Side-chain changes in an antibody Fv directed at a DUF951 protein

Our target is a small DUF951 domain-containing protein from the Terrabacteria group. The site we are looking at is made mostly of strands and the loops between them, with a helix at one edge.

Here is the target's sequence: MRTVQVHLDDRVEMRKPHPCGGRTWRIVRVGADIGMVCETCGRRVLIPRDVFNKRVKRVLPSQDETATGGVS

The binder is an antibody Fv, and we begin from these chains: VH: QVQLVQSGAEVKKPGASVKVSCKASGYTSTFGAYHWVRQAPGQGLEWMGYINAYTGITNYHQNFKDRVTMTRDTSISTAYMELSRLRSDDTAVYYCARDDVNEDGNKYTAPWGQGTTVTVSS VL: DIVMSQSPSSLSASVGDRVTITCKSSQSIYDEWDGINDLAWYQQKPGKSPKLLIYWAYKRLSGVPDRFSGSGSGTDFTLTISSLQPEDFATYYCQQFLSGLTFGQGTKLEIK

The predicted pose of the binder on its target:
Amino acid sequence: MRTVQVHLDDRVEMRKPHPCGGRTWRIVRVGADIGMVCETCGRRVLIPRDVFNKRVKRVLPSQDETATGGVS
Amino acid sequence: QVQLVQSGAEVKKPGASVKVSCKASGYTSTFGAYHWVRQAPGQGLEWMGYINAYTGITNYHQNFKDRVTMTRDTSISTAYMELSRLRSDDTAVYYCARDDVNEDGNKYTAPWGQGTTVTVSS
Amino acid sequence: DIVMSQSPSSLSASVGDRVTITCKSSQSIYDEWDGINDLAWYQQKPGKSPKLLIYWAYKRLSGVPDRFSGSGSGTDFTLTISSLQPEDFATYYCQQFLSGLTFGQGTKLEIK
Repeated sequence: MRTVQVHLDDRVEMRKPHPCGGRTWRIVRVGADIGMVCETCGRRVLIPRDVFNKRVKRVLPSQDETATGGVS
Repeated sequence: QVQLVQSGAEVKKPGASVKVSCKASGYTSTFGAYHWVRQAPGQGLEWMGYINAYTGITNYHQNFKDRVTMTRDTSISTAYMELSRLRSDDTAVYYCARDDVNEDGNKYTAPWGQGTTVTVSS
Repeated sequence: DIVMSQSPSSLSASVGDRVTITCKSSQSIYDEWDGINDLAWYQQKPGKSPKLLIYWAYKRLSGVPDRFSGSGSGTDFTLTISSLQPEDFATYYCQQFLSGLTFGQGTKLEIK
């Protein structure tokens, strides 16, 4: 089982869509569990870390406002 | 305490448009959605759609998709629902309702606004 | 749309009675994302907006009297009022939260 590191305000893509059809979520809590908000319907969920690690497809690239274009 | 306060009653003629506002005050998360629900006289509750309060993504029920526009202004914590090409069967009380993040972080729709009566008549 | 069917459509009862209202969904409203059934119960009195009573099928909102209880899972759900009080005569709606919102047609609870 892989471990996926996330931080507050990260965006993630999940392996299955939420019933509303959305696939992307914003991380709003990182603690004993992972809190996420669906970017489509606004649904907030709180899931155990091990469930999160199984269901997350990837952490989306951040829009790093301080990043220089030279790093790519 | 969180409150949703809606704009006042409207009387419209068929073919006109109406825009109802819903101002959130008190404790309000930036996440969740504003839902719009209407109730015709003597009828049940009919969901019209939502707007995600944070992203602005909308999802309209099929019955309203071609006539409704939902917007929000995050700077004043206000959502708007505009219904165009009004018909007499659009006469109803229009409610806004907000997804709330309570002490359990739970998904449910509360609070509700006080309702806005829209009457469509010749 | 997930269709919500309530039963009965109306009900006459006396103060002190126990009443049961049922709600069936056209498909499971169990949300595997958090292990919760996305069902709520509302009370509405004439001229007022709906008030949330129960969410998660069973959880009372803070301030709701314990005579209100909810149960069920998947597609079959029940609201029970164990001892009716005068203020409980109203219309009750079930609602799903899984995909959009859909309401049952309502159950009007009247004094006998």

I mark the binder's residues HC for heavy chain and LC for light chain, numbered sequentially along each chain; a residue with no prefix is the target's. Every structure here is a model, and every effect on binding is an estimate that no experiment has tested. Each design is made from the best one so far, the incumbent, and compared with it.

At the outset, the second heavy-chain loop, CDR-H2, lies against target E39, T40 and C41. CDR-H3 meets R43 and R44, and the first light-chain loop, CDR-L1, reaches M14, H18, R43 and R55.

We start in CDR-H2 with HC I57→Y. In silico, this variant's affinity declines relative to the incumbent. The isoleucine rests against target T40, and with tyrosine there the complex cannot be modeled reliably. Perhaps the larger ring fits poorly beside that loop. We keep the isoleucine.

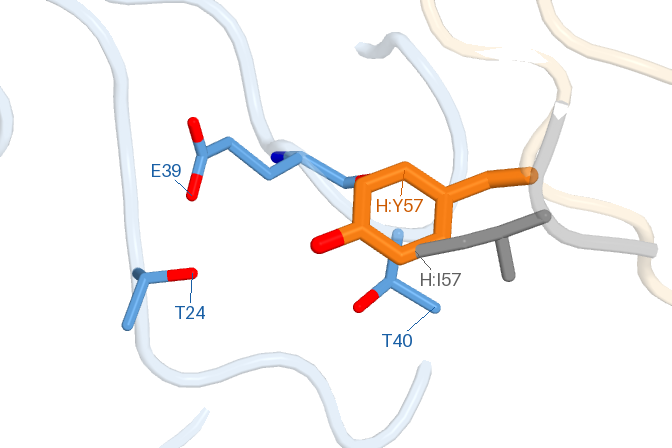
HC I57→Y is laid onto the earlier design's pose, with the old side chain in gray, the new one in orange, and target T24, E39 and T40 in blue. Dashes in these pictures mark polar contacts in a single prediction; the text goes by what most predictions agree on, which may be fewer bonds.

When LC E32→R is introduced into CDR-L1, predicted binding declines. The glutamate hydrogen-bonds to target R55 through its backbone, and the arginine variant has no dependable placement. Arginine has the same backbone atoms, so the likelier trouble is a positive charge brought toward a surface rich in arginine and lysine. The glutamate stays.

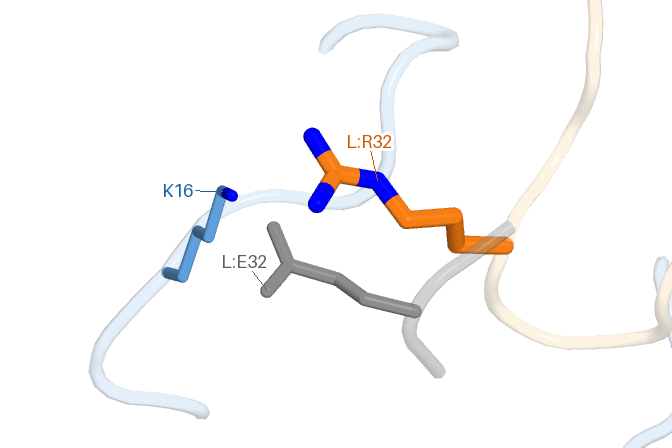
LC E32→R is shown with target K16.

The HC K107→Q variant, in CDR-H3, is predicted to bind the target better. The lysine lies against target R43, putting two positive charges close together. Glutamine keeps that packing and adds a hydrogen bond to the backbone of R44, so it plausibly trades a repulsion for an attraction. In CDR-H1, HC F31 shifts from V28 to R44, and HC G32 gains a backbone-to-backbone hydrogen bond with G42. This design becomes the incumbent.

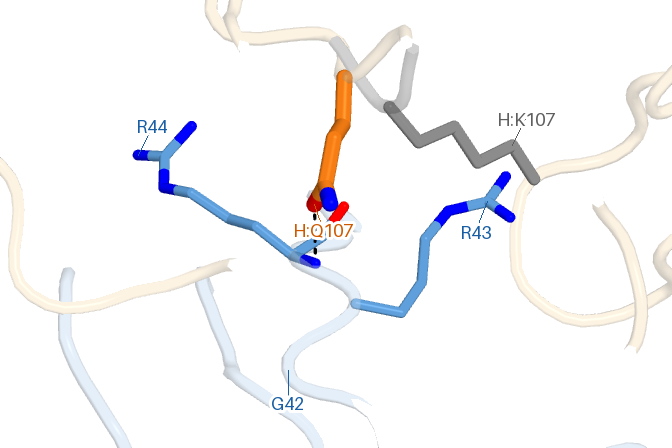
HC K107→Q is shown with target G42, R43 and R44.

Swapped in together, HC F31→L and LC W33→E severely impair modeled binding. The phenylalanine sits against target V37 and R44, while the tryptophan spreads over M14, K16, P17, H18, W25 and M36. No trustworthy arrangement emerges for the variant. A charge on that partly hydrophobic patch could be costly, but we cannot divide the blame between the changes, and neither is kept.

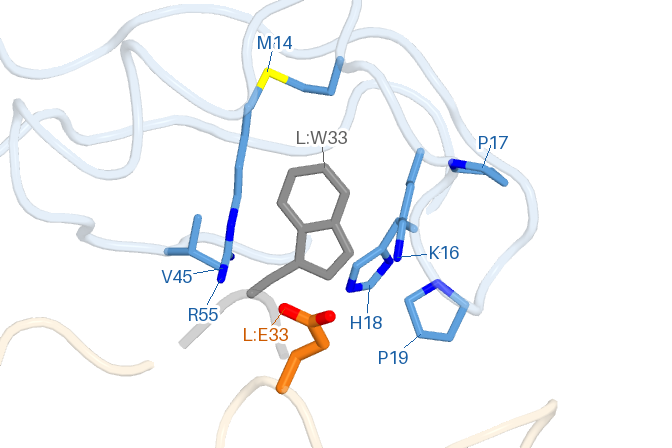
LC W33→E is laid onto the earlier design's pose near target M14, K16, P17, H18, P19, V45 and R55.

Back in CDR-H2, with HC T55→K, computed affinity falls far below the incumbent's. The threonine nestles against target E39 and hydrogen-bonds to its backbone. You might expect lysine to pair with that glutamate, but the model cannot place this variant with any certainty. A long, flexible side chain may be unable to replace the close backbone contact. We retain threonine.

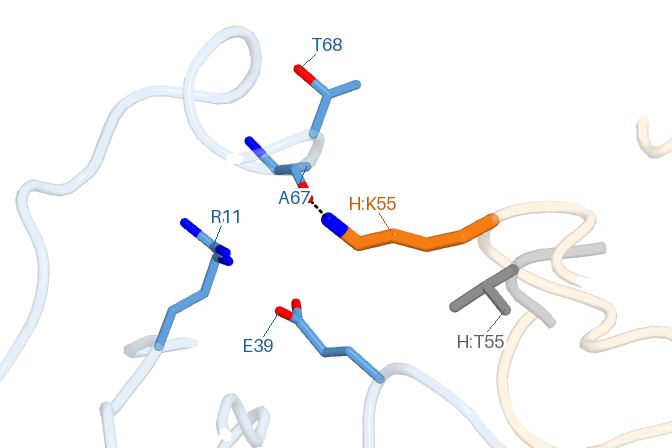
HC T55→K is shown with target R11, E39, A67 and T68.

When HC T55→G is introduced at the same position, expected binding drops sharply, and again there is no reliable complex to inspect. Glycine has no side chain to offer target E39. With both a longer and a smaller residue doing badly, I infer that threonine's compact shape and hydroxyl suit this spot, and it remains.

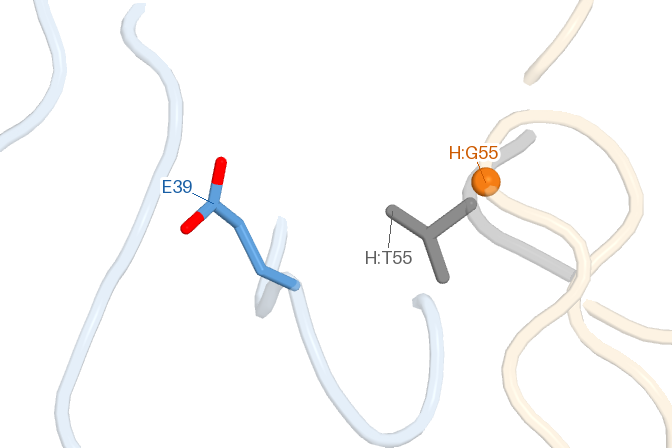
HC T55→G is laid onto the earlier design's pose beside target E39.

The LC D34→Y variant, in CDR-L1, is predicted to bind far worse. In the incumbent, this aspartate forms a salt bridge with target R43. Tyrosine removes the charge and adds bulk, and either could matter, since the variant's position on the target is unresolved. The aspartate is kept.

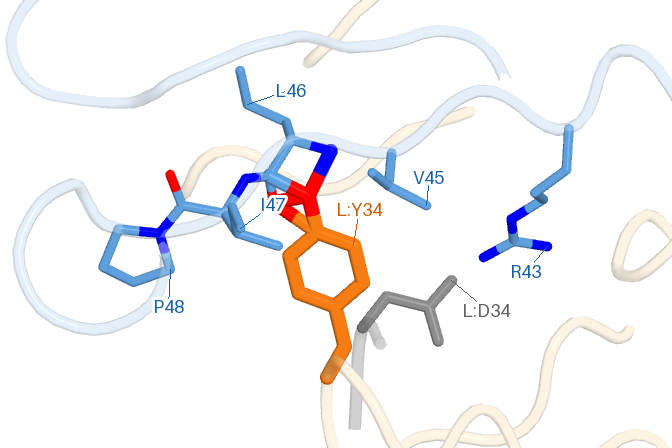
LC D34→Y is shown with target R43, V45, L46, I47 and P48.

Swapped into the incumbent, LC W33→Q impairs computed binding. The model gives us no secure view of the glutamine. Its small polar amide is presumably a poor substitute for the broad ring covering target M14, W25, M36 and their neighbors. The incumbent stands.

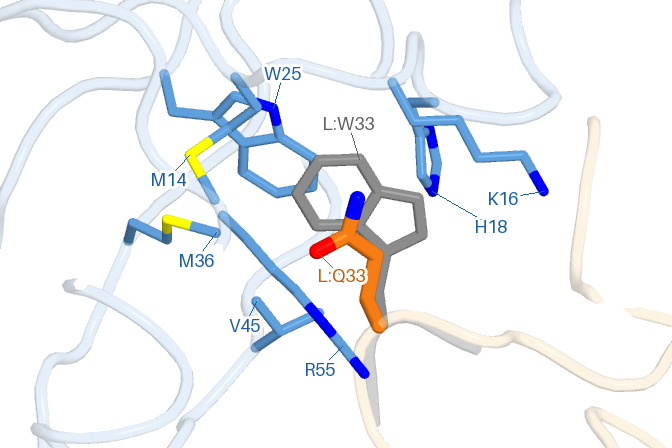
LC W33→Q is shown with target M14, K16, H18, W25, M36, V45 and R55.

In the same loop, with LC D31→Y, affinity improves in silico. The aspartate makes a salt bridge with target R43. Tyrosine gives that up, but hydrogen-bonds to H18 and lies against H18, P19, R43 and V45. The wider contact seems to outweigh the lost charge, perhaps because other light-chain aspartates are within reach of R43. We carry this change forward alongside HC K107→Q.

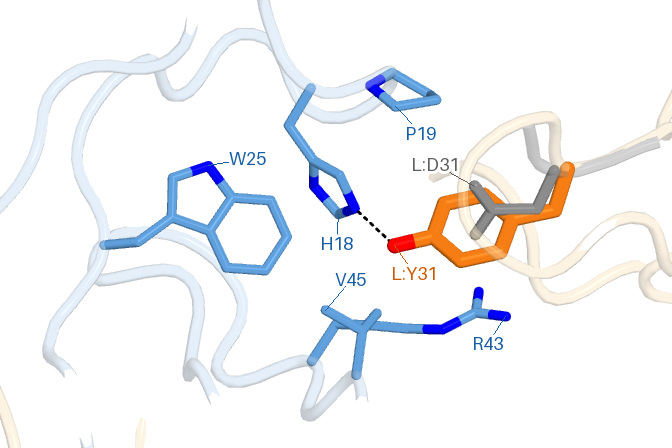
LC D31→Y is shown with target H18, P19, W25, R43 and V45.

When LC W33→Q is introduced into this new incumbent, predicted binding declines steeply. This time we can read the contacts. Glutamine hydrogen-bonds to target R55, but the tryptophan's packing against M14, K16, H18, W25 and M36 is gone. Elsewhere, HC Y50 picks up T40 and HC F31 loses R44. A polar bond apparently cannot repay the lost nonpolar contact, so we set the change aside.

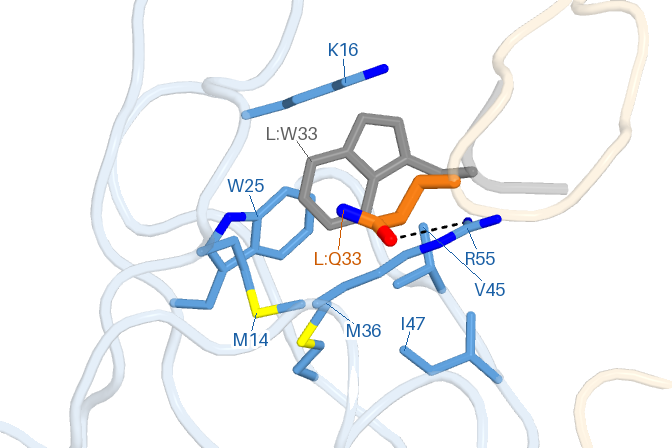
LC W33→Q is shown with target M14, K16, W25, M36, V45, I47 and R55.

The HC Y54→F variant, in CDR-H2, is expected to bind worse. Tyrosine leans on target R26, whereas phenylalanine only grazes it. The two differ by just a hydroxyl, which suggests that a polar tip helps hold this side chain against the arginine. Tyrosine stays.

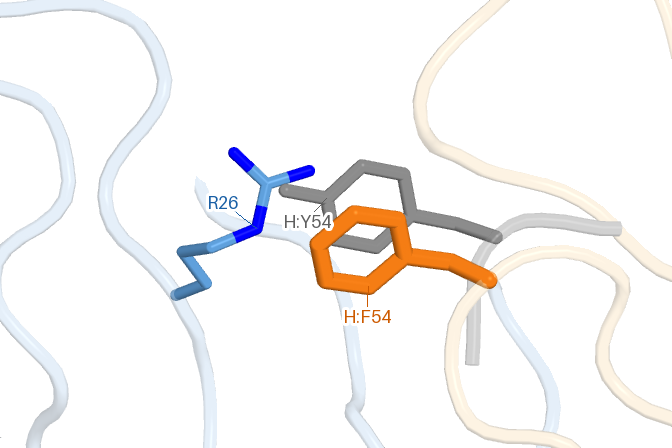
HC Y54→F is shown with target R26.

Placed in the same loop, HC N52→S greatly impairs modeled binding. The asparagine hydrogen-bonds to the backbone of both target E39 and T40, and the serine variant finds no convincing fit. Serine is polar too, but probably too short to bridge those residues. We keep asparagine.

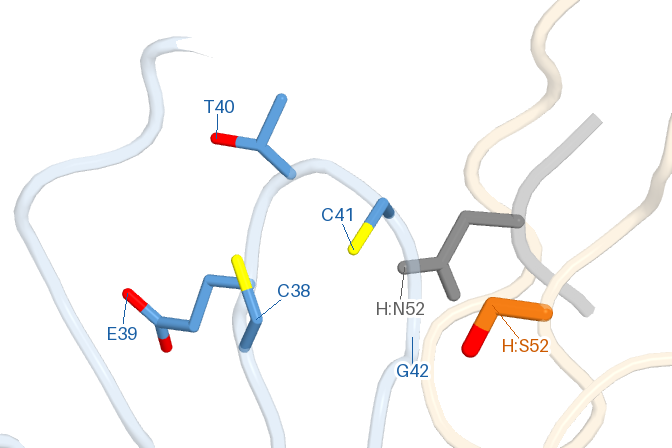
HC N52→S is shown with target C38, E39, T40, C41 and G42.

With LC W33→L and LC D38→Y made together in CDR-L1, computed affinity improves over the incumbent. Leucine keeps the contact with target M14 and exchanges the tryptophan's other partners for I47 and R55. At LC position 38, the salt bridge to R43 disappears, and tyrosine only brushes R44 and V45. Meanwhile, HC D99 forms its own salt bridge with R43, and HC Q107 gains a hydrogen bond to the backbone of G42 and packing against R44.

Leucine may be accepted where glutamine is not because it is still hydrophobic. But neither change is tested alone, so the gain belongs to the pair, and both go forward.

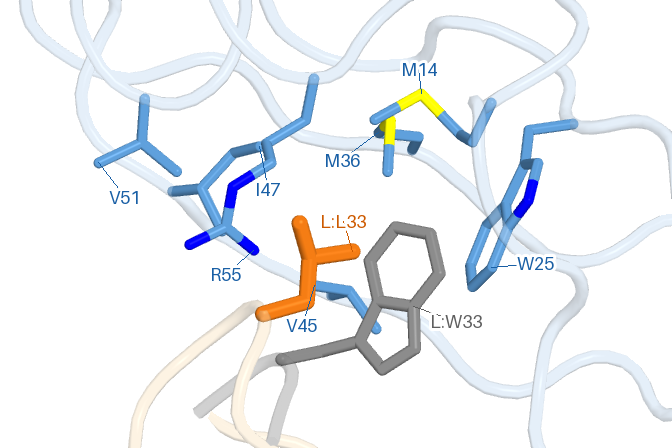
LC W33→L is shown with target M14, W25, M36, V45, I47, V51 and R55.

When HC G32→A is introduced into CDR-H1, predicted binding holds about steady. The glycine's backbone hydrogen bond with target G42 is lost, and alanine makes no lasting contact. However, HC F31 moves from R44 to R26 and V28, and HC V101 settles against R44. These shifts may offset the loss. The incumbent keeps its glycine.

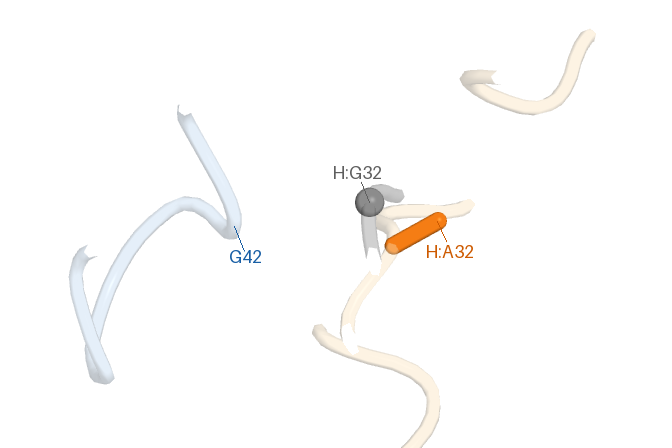
HC G32→A is shown with target G42.

The HC Y54→E variant is predicted to bind about as well as the incumbent. Tyrosine's packing against target R26 gives way to a salt bridge with the same arginine. That looks like an even trade, and it fits the idea that a polar end is useful here. With no gain, the change is not carried forward.

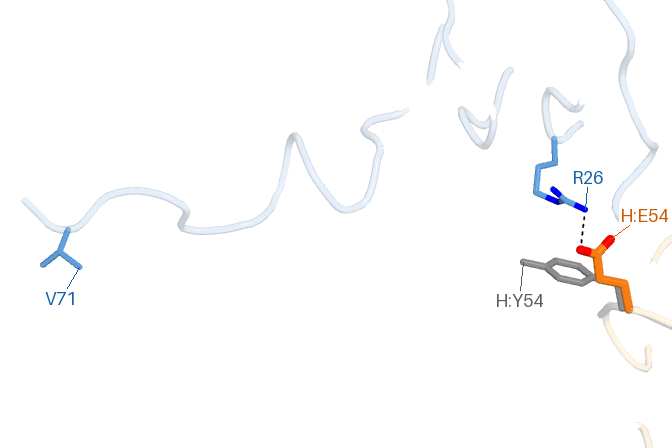
HC Y54→E is shown with target R26 and V71.

The best design overall therefore combines HC K107→Q with LC D31→Y, LC W33→L and LC D38→Y. Its predicted binding is far better than that of the starting design, and its interface is modeled with confidence.

Here are its chains: VH: QVQLVQSGAEVKKPGASVKVSCKASGYTSTFGAYHWVRQAPGQGLEWMGYINAYTGITNYHQNFKDRVTMTRDTSISTAYMELSRLRSDDTAVYYCARDDVNEDGNQYTAPWGQGTTVTVSS VL: DIVMSQSPSSLSASVGDRVTITCKSSQSIYYELDGINYLAWYQQKPGKSPKLLIYWAYKRLSGVPDRFSGSGSGTDFTLTISSLQPEDFATYYCQQFLSGLTFGQGTKLEIK

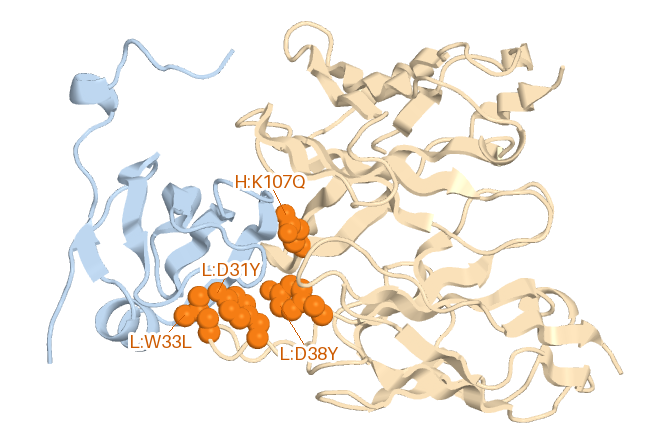
The whole final complex shows the target in pale blue and the binder in pale orange, with side chains that differ from the start as orange spheres.

So what does this target want from a binder? Along its loop at E39 and T40, the predictions favor compact side chains that hydrogen-bond to backbone, namely HC N52 and HC T55, with HC I57 packed alongside. Facing R26, they favor a polar end at HC position 54, either tyrosine or glutamate.

Around R43 and R44, they favor the neutral hydrogen-bonding HC Q107, an acidic partner such as HC D99, and the rings of HC F31 and LC F97, though only the glutamine is tested alone. In CDR-L1, they favor tyrosine at LC position 31 against H18, P19 and V45, aspartate at LC position 34, and a hydrophobic side chain at LC position 33 against M14, with leucine supported only in company with LC Y38.

What they advise against is positive charge beside the target's arginines, a polar replacement on the M14 patch, and resizing the side chains that hold the backbone of E39 and T40.